The binder covered a patch of 7,8-dihydroneopterin aldolase from Rikenellaceae formed by a short helix, neighbouring strands and loops, including a proline- and glycine-rich stretch. All structures and outcomes described here are computational predictions, and none was tested experimentally.

Target sequence: MIIELENIELYARHGCYDLEKVVGGRFRVDAEVEVCSPETDRAAEEDNVCGLVNYLDLVTIVEEQMAITSNTIEHAALRIADAMRAHSQAVTSVKVRVSKLAPPTGGKMERVSVVVKK

Starting binder, an 88-residue miniprotein: GSVIDRIIAVIQKYGEPESEAYRRLLSAARRGESLVSLAKLLAKFTKRLDPEKGENIEAAAEKYARKGDDKMLAELFLMWARNLFLQQ

The binder met this surface through its fourth and fifth helices and the loop before them. Each trial introduced mutations into the working design, the best binder so far, and was compared with it.

Trial 1 changed lysine 53 to tyrosine and leucine 76 to isoleucine. The original residues lay against target Tyr11 and Leu19, respectively. The variant ranked far lower, and no reliable binding mode emerged. A bulky ring in helix 4 or a β-branched residue in helix 5 may have fitted poorly.

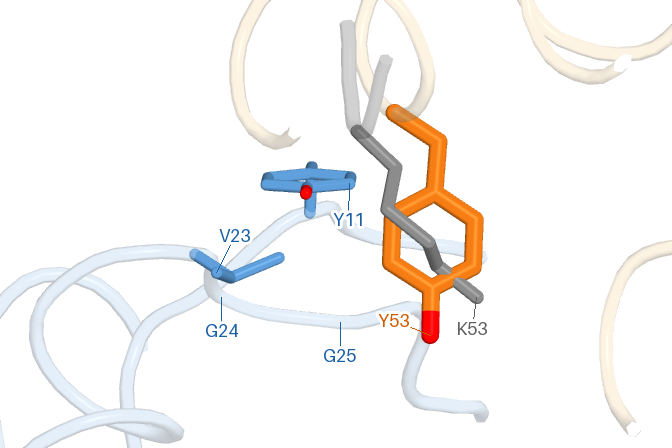
Lysine 53 to tyrosine near target Tyr11 and Val23, with the old side chain gray, the new one orange and target residues blue. In every panel, a dashed line is a polar contact in that particular model; the text follows the consensus of the predictions, so the two can differ.

Trial 2 mutated aspartate 50 to leucine, at a loop position that formed a salt bridge with target Arg26. This was predicted to impair binding severely. The binder could no longer be placed with confidence, probably because leucine cannot pair with arginine's positive charge.

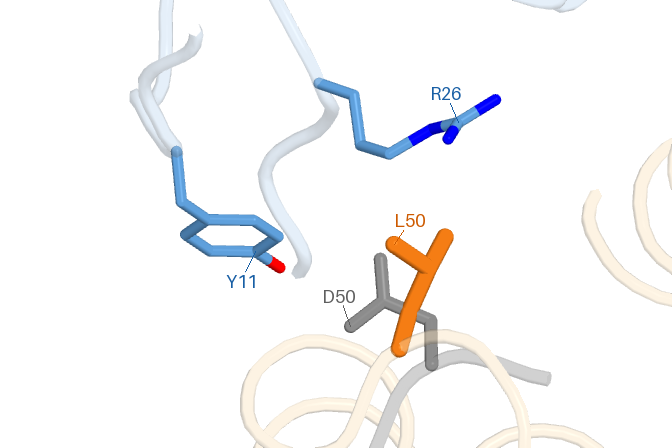
Aspartate 50 to leucine, with target Tyr11 and Arg26.

In trial 3, the mutation was asparagine 83 to leucine. This helix 5 residue hydrogen-bonded to the backbone of target Ala102 and rested on Pro104. The variant scored far below the working design. Leucine touched Ala102 without bonding to it, and binder Leu76 and Trp80 lost contact with target Leu19 and Pro104. Although some new contacts formed, the amide appeared important for aligning the helix.

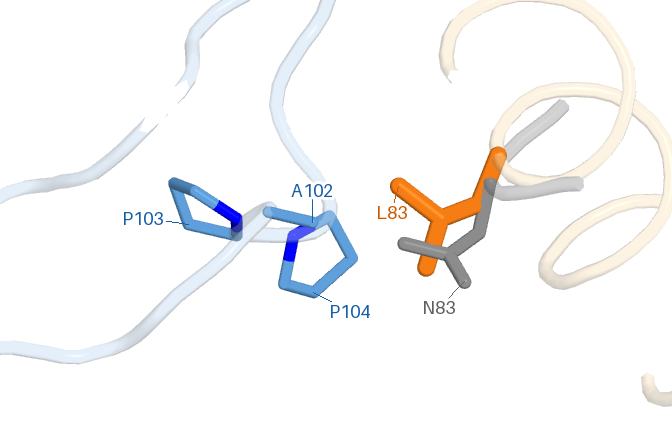
Asparagine 83 to leucine beside target Ala102, Pro103 and Pro104.

Trial 4 converted tryptophan 80 to tyrosine, where helix 5 pressed against target Val23 and Pro104. The mutation was expected to enhance affinity and was carried forward. Tyrosine kept the same partners, so the contacts offered no clear explanation; the smaller ring may have sat more comfortably between them.

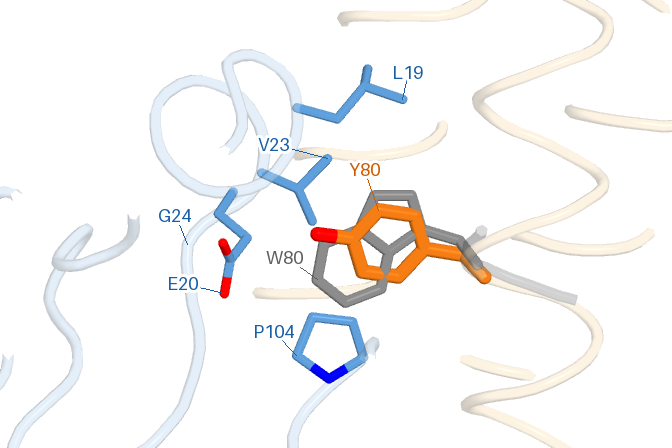
Tryptophan 80 to tyrosine among target Leu19, Val23 and Pro104.

Trial 5 combined glutamate 52 to lysine, in helix 4 against target Tyr11, with asparagine 83 to glutamine, beside target Ala102 and Pro104. The pair ranked lower. Lys52 still touched Tyr11, and Gln83 kept the hydrogen bond but left Pro104. Binder Asp50 also packed less closely with target Arg26. Either the longer amide or a positive charge near that arginine could have been responsible.

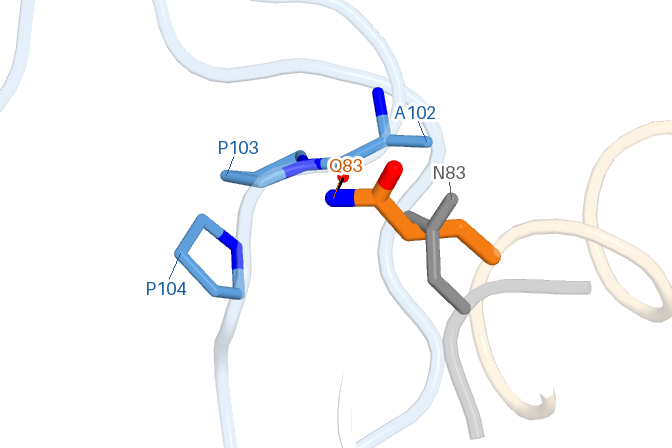
Asparagine 83 to glutamine, with target Ala102, Pro103 and Pro104.

Trial 6 tested lysine 53 to threonine, altering a contact with target Tyr11. Strong destabilization of the complex was predicted, and the binder's placement became uncertain. Together with trial 1, this suggested that lysine's long, flexible chain suited the site better than a short branch or a rigid ring.

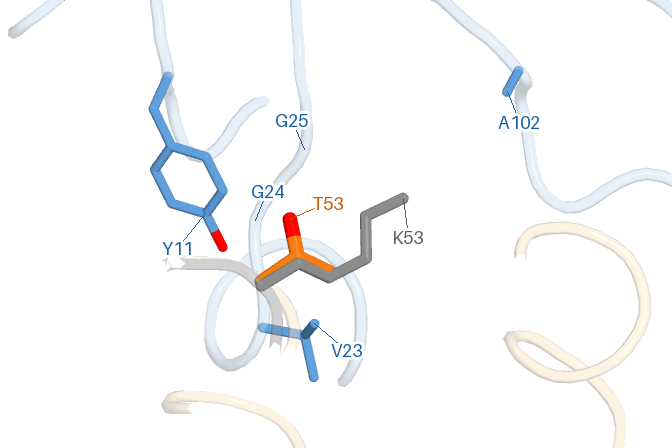
Lysine 53 to threonine near target Tyr11, Val23 and Ala102.

Trial 7 paired aspartate 50 to isoleucine with glutamate 75 to lysine. The aspartate was salt-bridged to target Arg26, while the glutamate, in helix 5, only grazed target Leu19. The design scored far lower and had no dependable docking geometry. As in trial 2, removing the salt bridge may have been enough, although the charge reversal could have contributed.

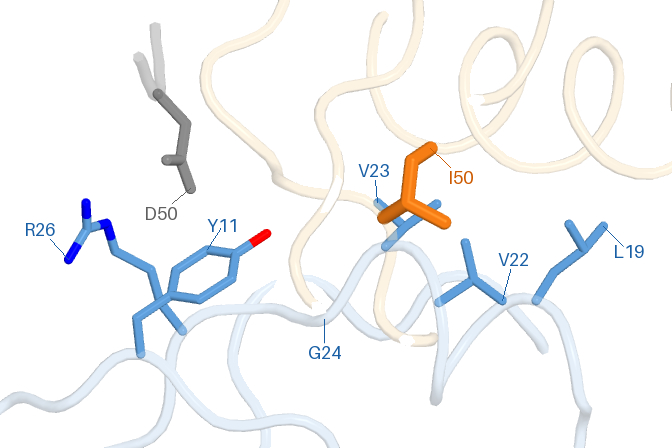
Aspartate 50 to isoleucine, overlaid on the earlier design's pose, with target Tyr11 and Arg26.

Trial 8 introduced lysine 63 to glutamate, at a helix 4 position without lasting target contact, and glutamine 87 to tyrosine, where helix 5 touched target Ala102. Binding was predicted to improve, and both mutations entered the working design. Tyr87 retained Ala102, packed against target Met109 and hydrogen-bonded to its backbone, while binder Met79 lost contact with target Tyr17. The ring's added reach was a plausible cause, but neither mutation was tested alone.

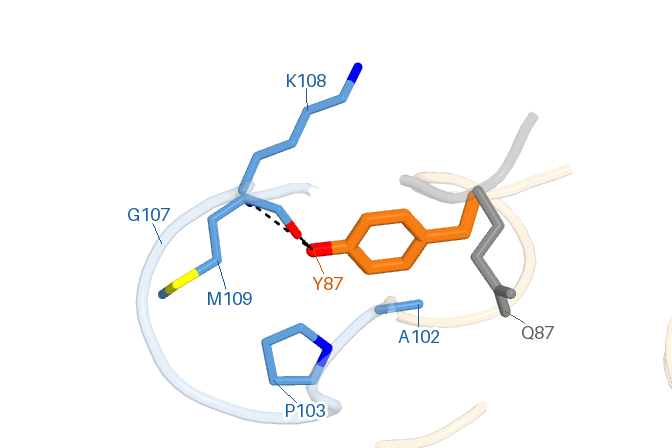
Glutamine 87 to tyrosine beside target Ala102, Lys108 and Met109.

Trial 9 changed leucine 86 to phenylalanine, near the end of helix 5 against target Lys108. The variant ranked about level with the working design and was not kept. Phenylalanine preserved the contact, and binder Lys53 and Asn83 gained backbone hydrogen bonds with target Tyr11 and Pro103 to no net benefit. Either hydrophobic residue apparently sufficed against lysine's aliphatic stem.

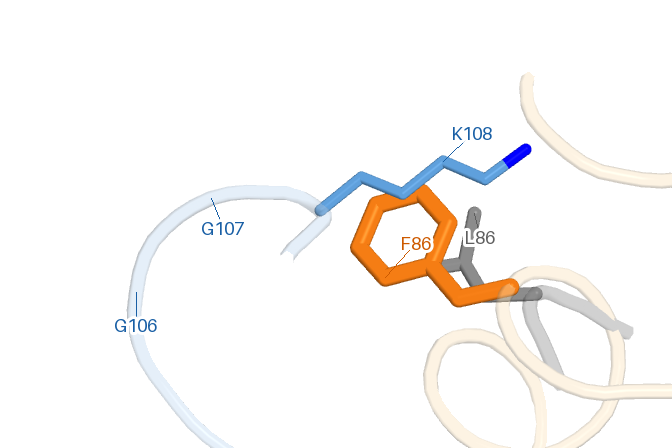
Leucine 86 to phenylalanine, with target Gly106, Gly107 and Lys108.

Trial 10 joined alanine 60 to leucine with tyrosine 87 to arginine. The alanine, in helix 4, brushed target Val22; the tyrosine engaged target Ala102 and Met109. A large reduction in affinity was expected. Leu60 packed against Val22, but Arg87 lost Met109, and binder Leu76 left target Leu19. The missing ring, or extra bulk wedging the surfaces apart, could explain the result.

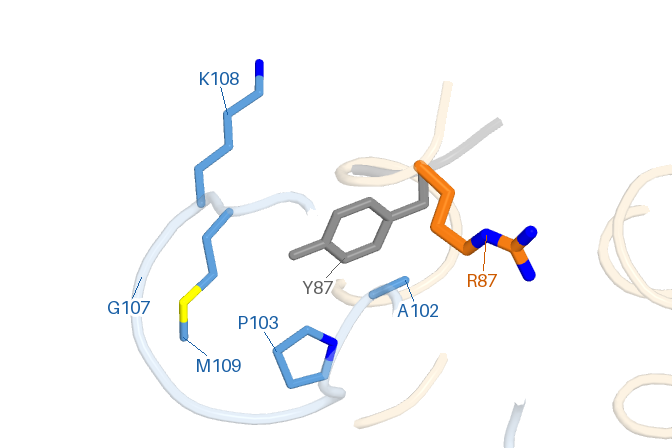
Tyrosine 87 to arginine near target Ala102, Lys108 and Met109.

Trial 11 changed glutamate 52 to leucine and leucine 76 to glutamate, at contacts with target Tyr11 and Leu19, respectively. The variant fell far below the working design in rank. The binder shifted, leaving Leu52 in only marginal contact with target Arg26. Glu76 remained against Leu19, a hydrophobic partner likely to be unfavorable for a carboxylate.

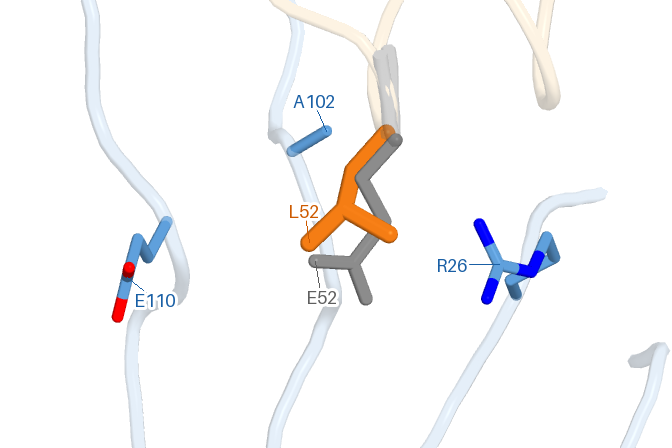
Glutamate 52 to leucine, with the old binder overlaid on the new pose, near target Arg26, Ala102 and Glu110.

Trial 12 brought together glutamate 75 to lysine and leucine 76 to proline. The glutamate skimmed target Leu19, and the leucine packed against it. The pair was predicted to destabilize the complex greatly, and modelling found no convincing arrangement. Proline probably disrupted helix 5, though the lysine's share could not be separated.

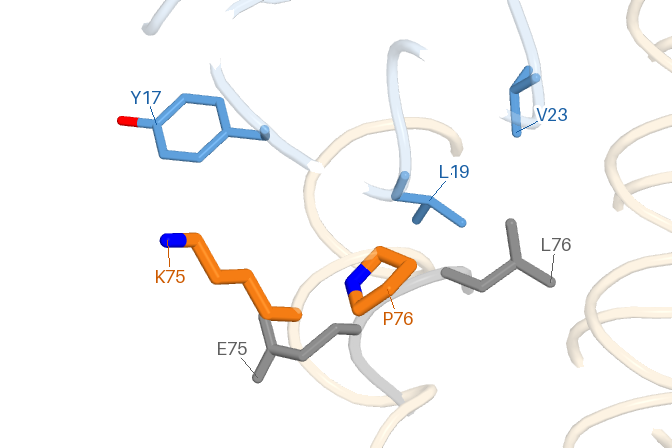
Leucine 76 to proline and glutamate 75 to lysine, with target Tyr17, Leu19 and Val23.

Trial 13 comprised leucine 41 to methionine, in helix 3 with no persistent target contact, and glutamate 52 to isoleucine, against target Tyr11. The variant scored above the working design and replaced it. Met41 stayed off the interface, and Ile52 kept the Tyr11 contact. A nonpolar side chain may have suited that ring better, but an indirect effect of methionine remained possible.

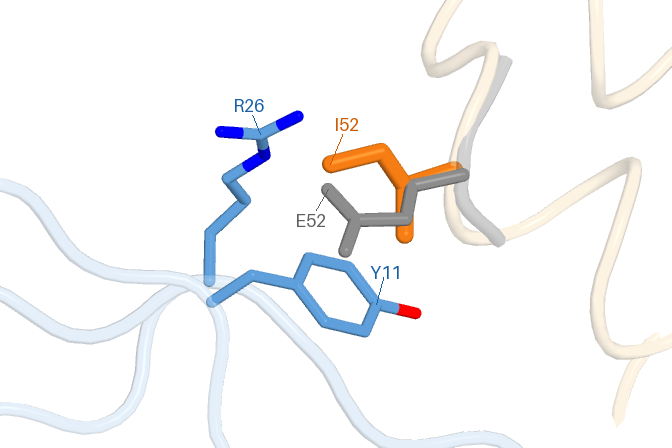
Glutamate 52 to isoleucine beside target Tyr11 and Arg26.

Trial 14 shortened glutamate 75 to alanine, at the fringe of target Leu19. This was expected to reduce affinity. Alanine made similarly faint contact, so the packing did not account for the loss; the missing negative charge might have.

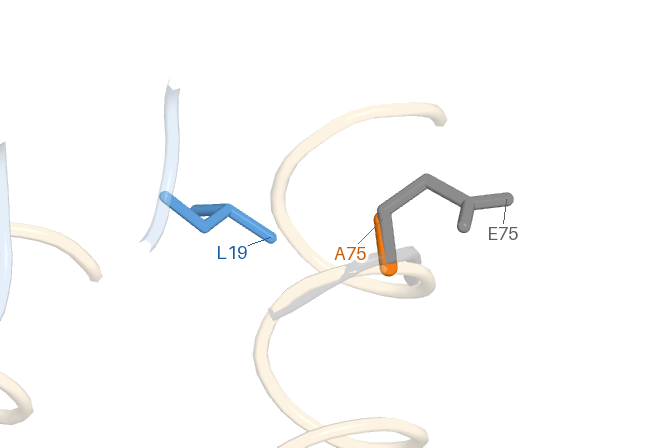
Glutamate 75 to alanine, with target Leu19.

Trial 15 took glutamate 75 to aspartate, at the same light contact with target Leu19. Predicted binding was essentially unchanged, and glutamate was retained. Aspartate also only brushed Leu19. Alongside the alanine result, this suggested that charge mattered more than length.

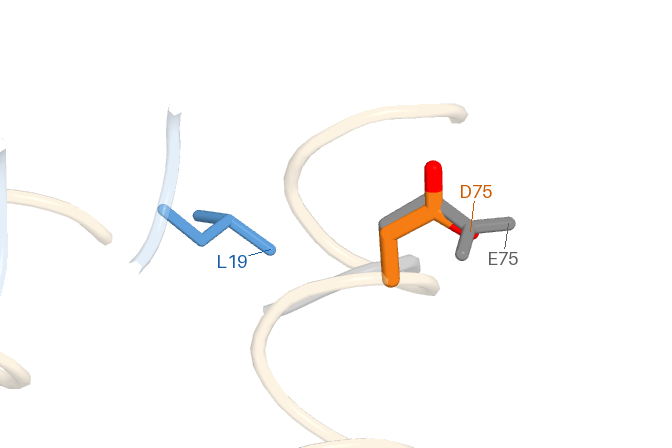
Glutamate 75 to aspartate, with target Leu19.

Trial 16 combined isoleucine 57 to leucine, in helix 4 against target Val23, with methionine 79 to histidine, where helix 5 contacted target Tyr17, Leu19, Pro104 and Thr105. The design ranked much lower. Leu57 scarcely reached Val23, and His79 lost Thr105. Binder Tyr80 and Asn83 left Pro104, and binder Arg82 lost its bond to the target Gly106 backbone. New contacts elsewhere apparently failed to offset the loosened central packing.

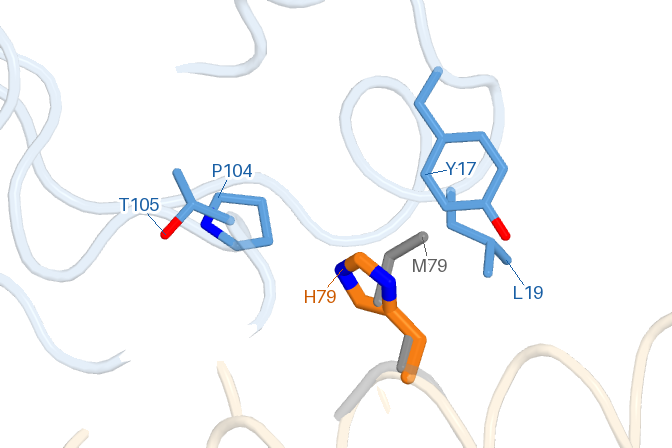
Methionine 79 to histidine among target Tyr17, Leu19, Pro104 and Thr105.

The best design overall was that of trial 13, which ranked far above the starting binder and had a confidently predicted interface. It carried leucine 41 to methionine, glutamate 52 to isoleucine, lysine 63 to glutamate, tryptophan 80 to tyrosine and glutamine 87 to tyrosine.

Final sequence: GSVIDRIIAVIQKYGEPESEAYRRLLSAARRGESLVSLAKMLAKFTKRLDPIKGENIEAAAEEYARKGDDKMLAELFLMYARNLFLYQ

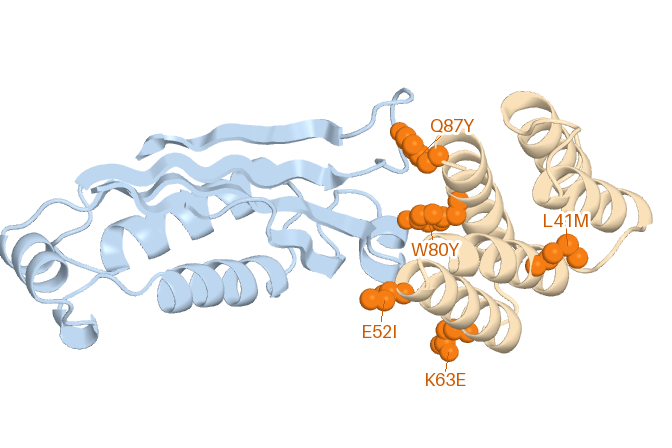
The final complex, with the target pale blue, the binder pale orange and side chains that differ from the start as orange spheres.

Overall, the predictions favored a hydrophobic centre with polar anchors. Binder Tyr64, Met72, Leu76 and Met79 covered target Leu19, while Ile57 and Tyr80 met target Val23, with tyrosine preferred to tryptophan at 80. At one edge, binder Asp50 paired with target Arg26, Ile52 and the long Lys53 lay against target Tyr11, and Asn56 bonded to the target Val23 backbone. The target loop from Ala102 to Met109 suited side chains able to hydrogen-bond to its backbone, namely binder Arg82, Asn83 and Tyr87, with leucine or phenylalanine at 86. An acidic residue was favored at binder position 75.

The changes most clearly disfavored were a hydrophobic residue at binder position 50 or 83, threonine at 53 and alanine at 75. With less certainty, since they were tested only in pairs, the predictions also argued against replacing Leu76, Ile57, Met79 or Tyr87, or enlarging Ala60.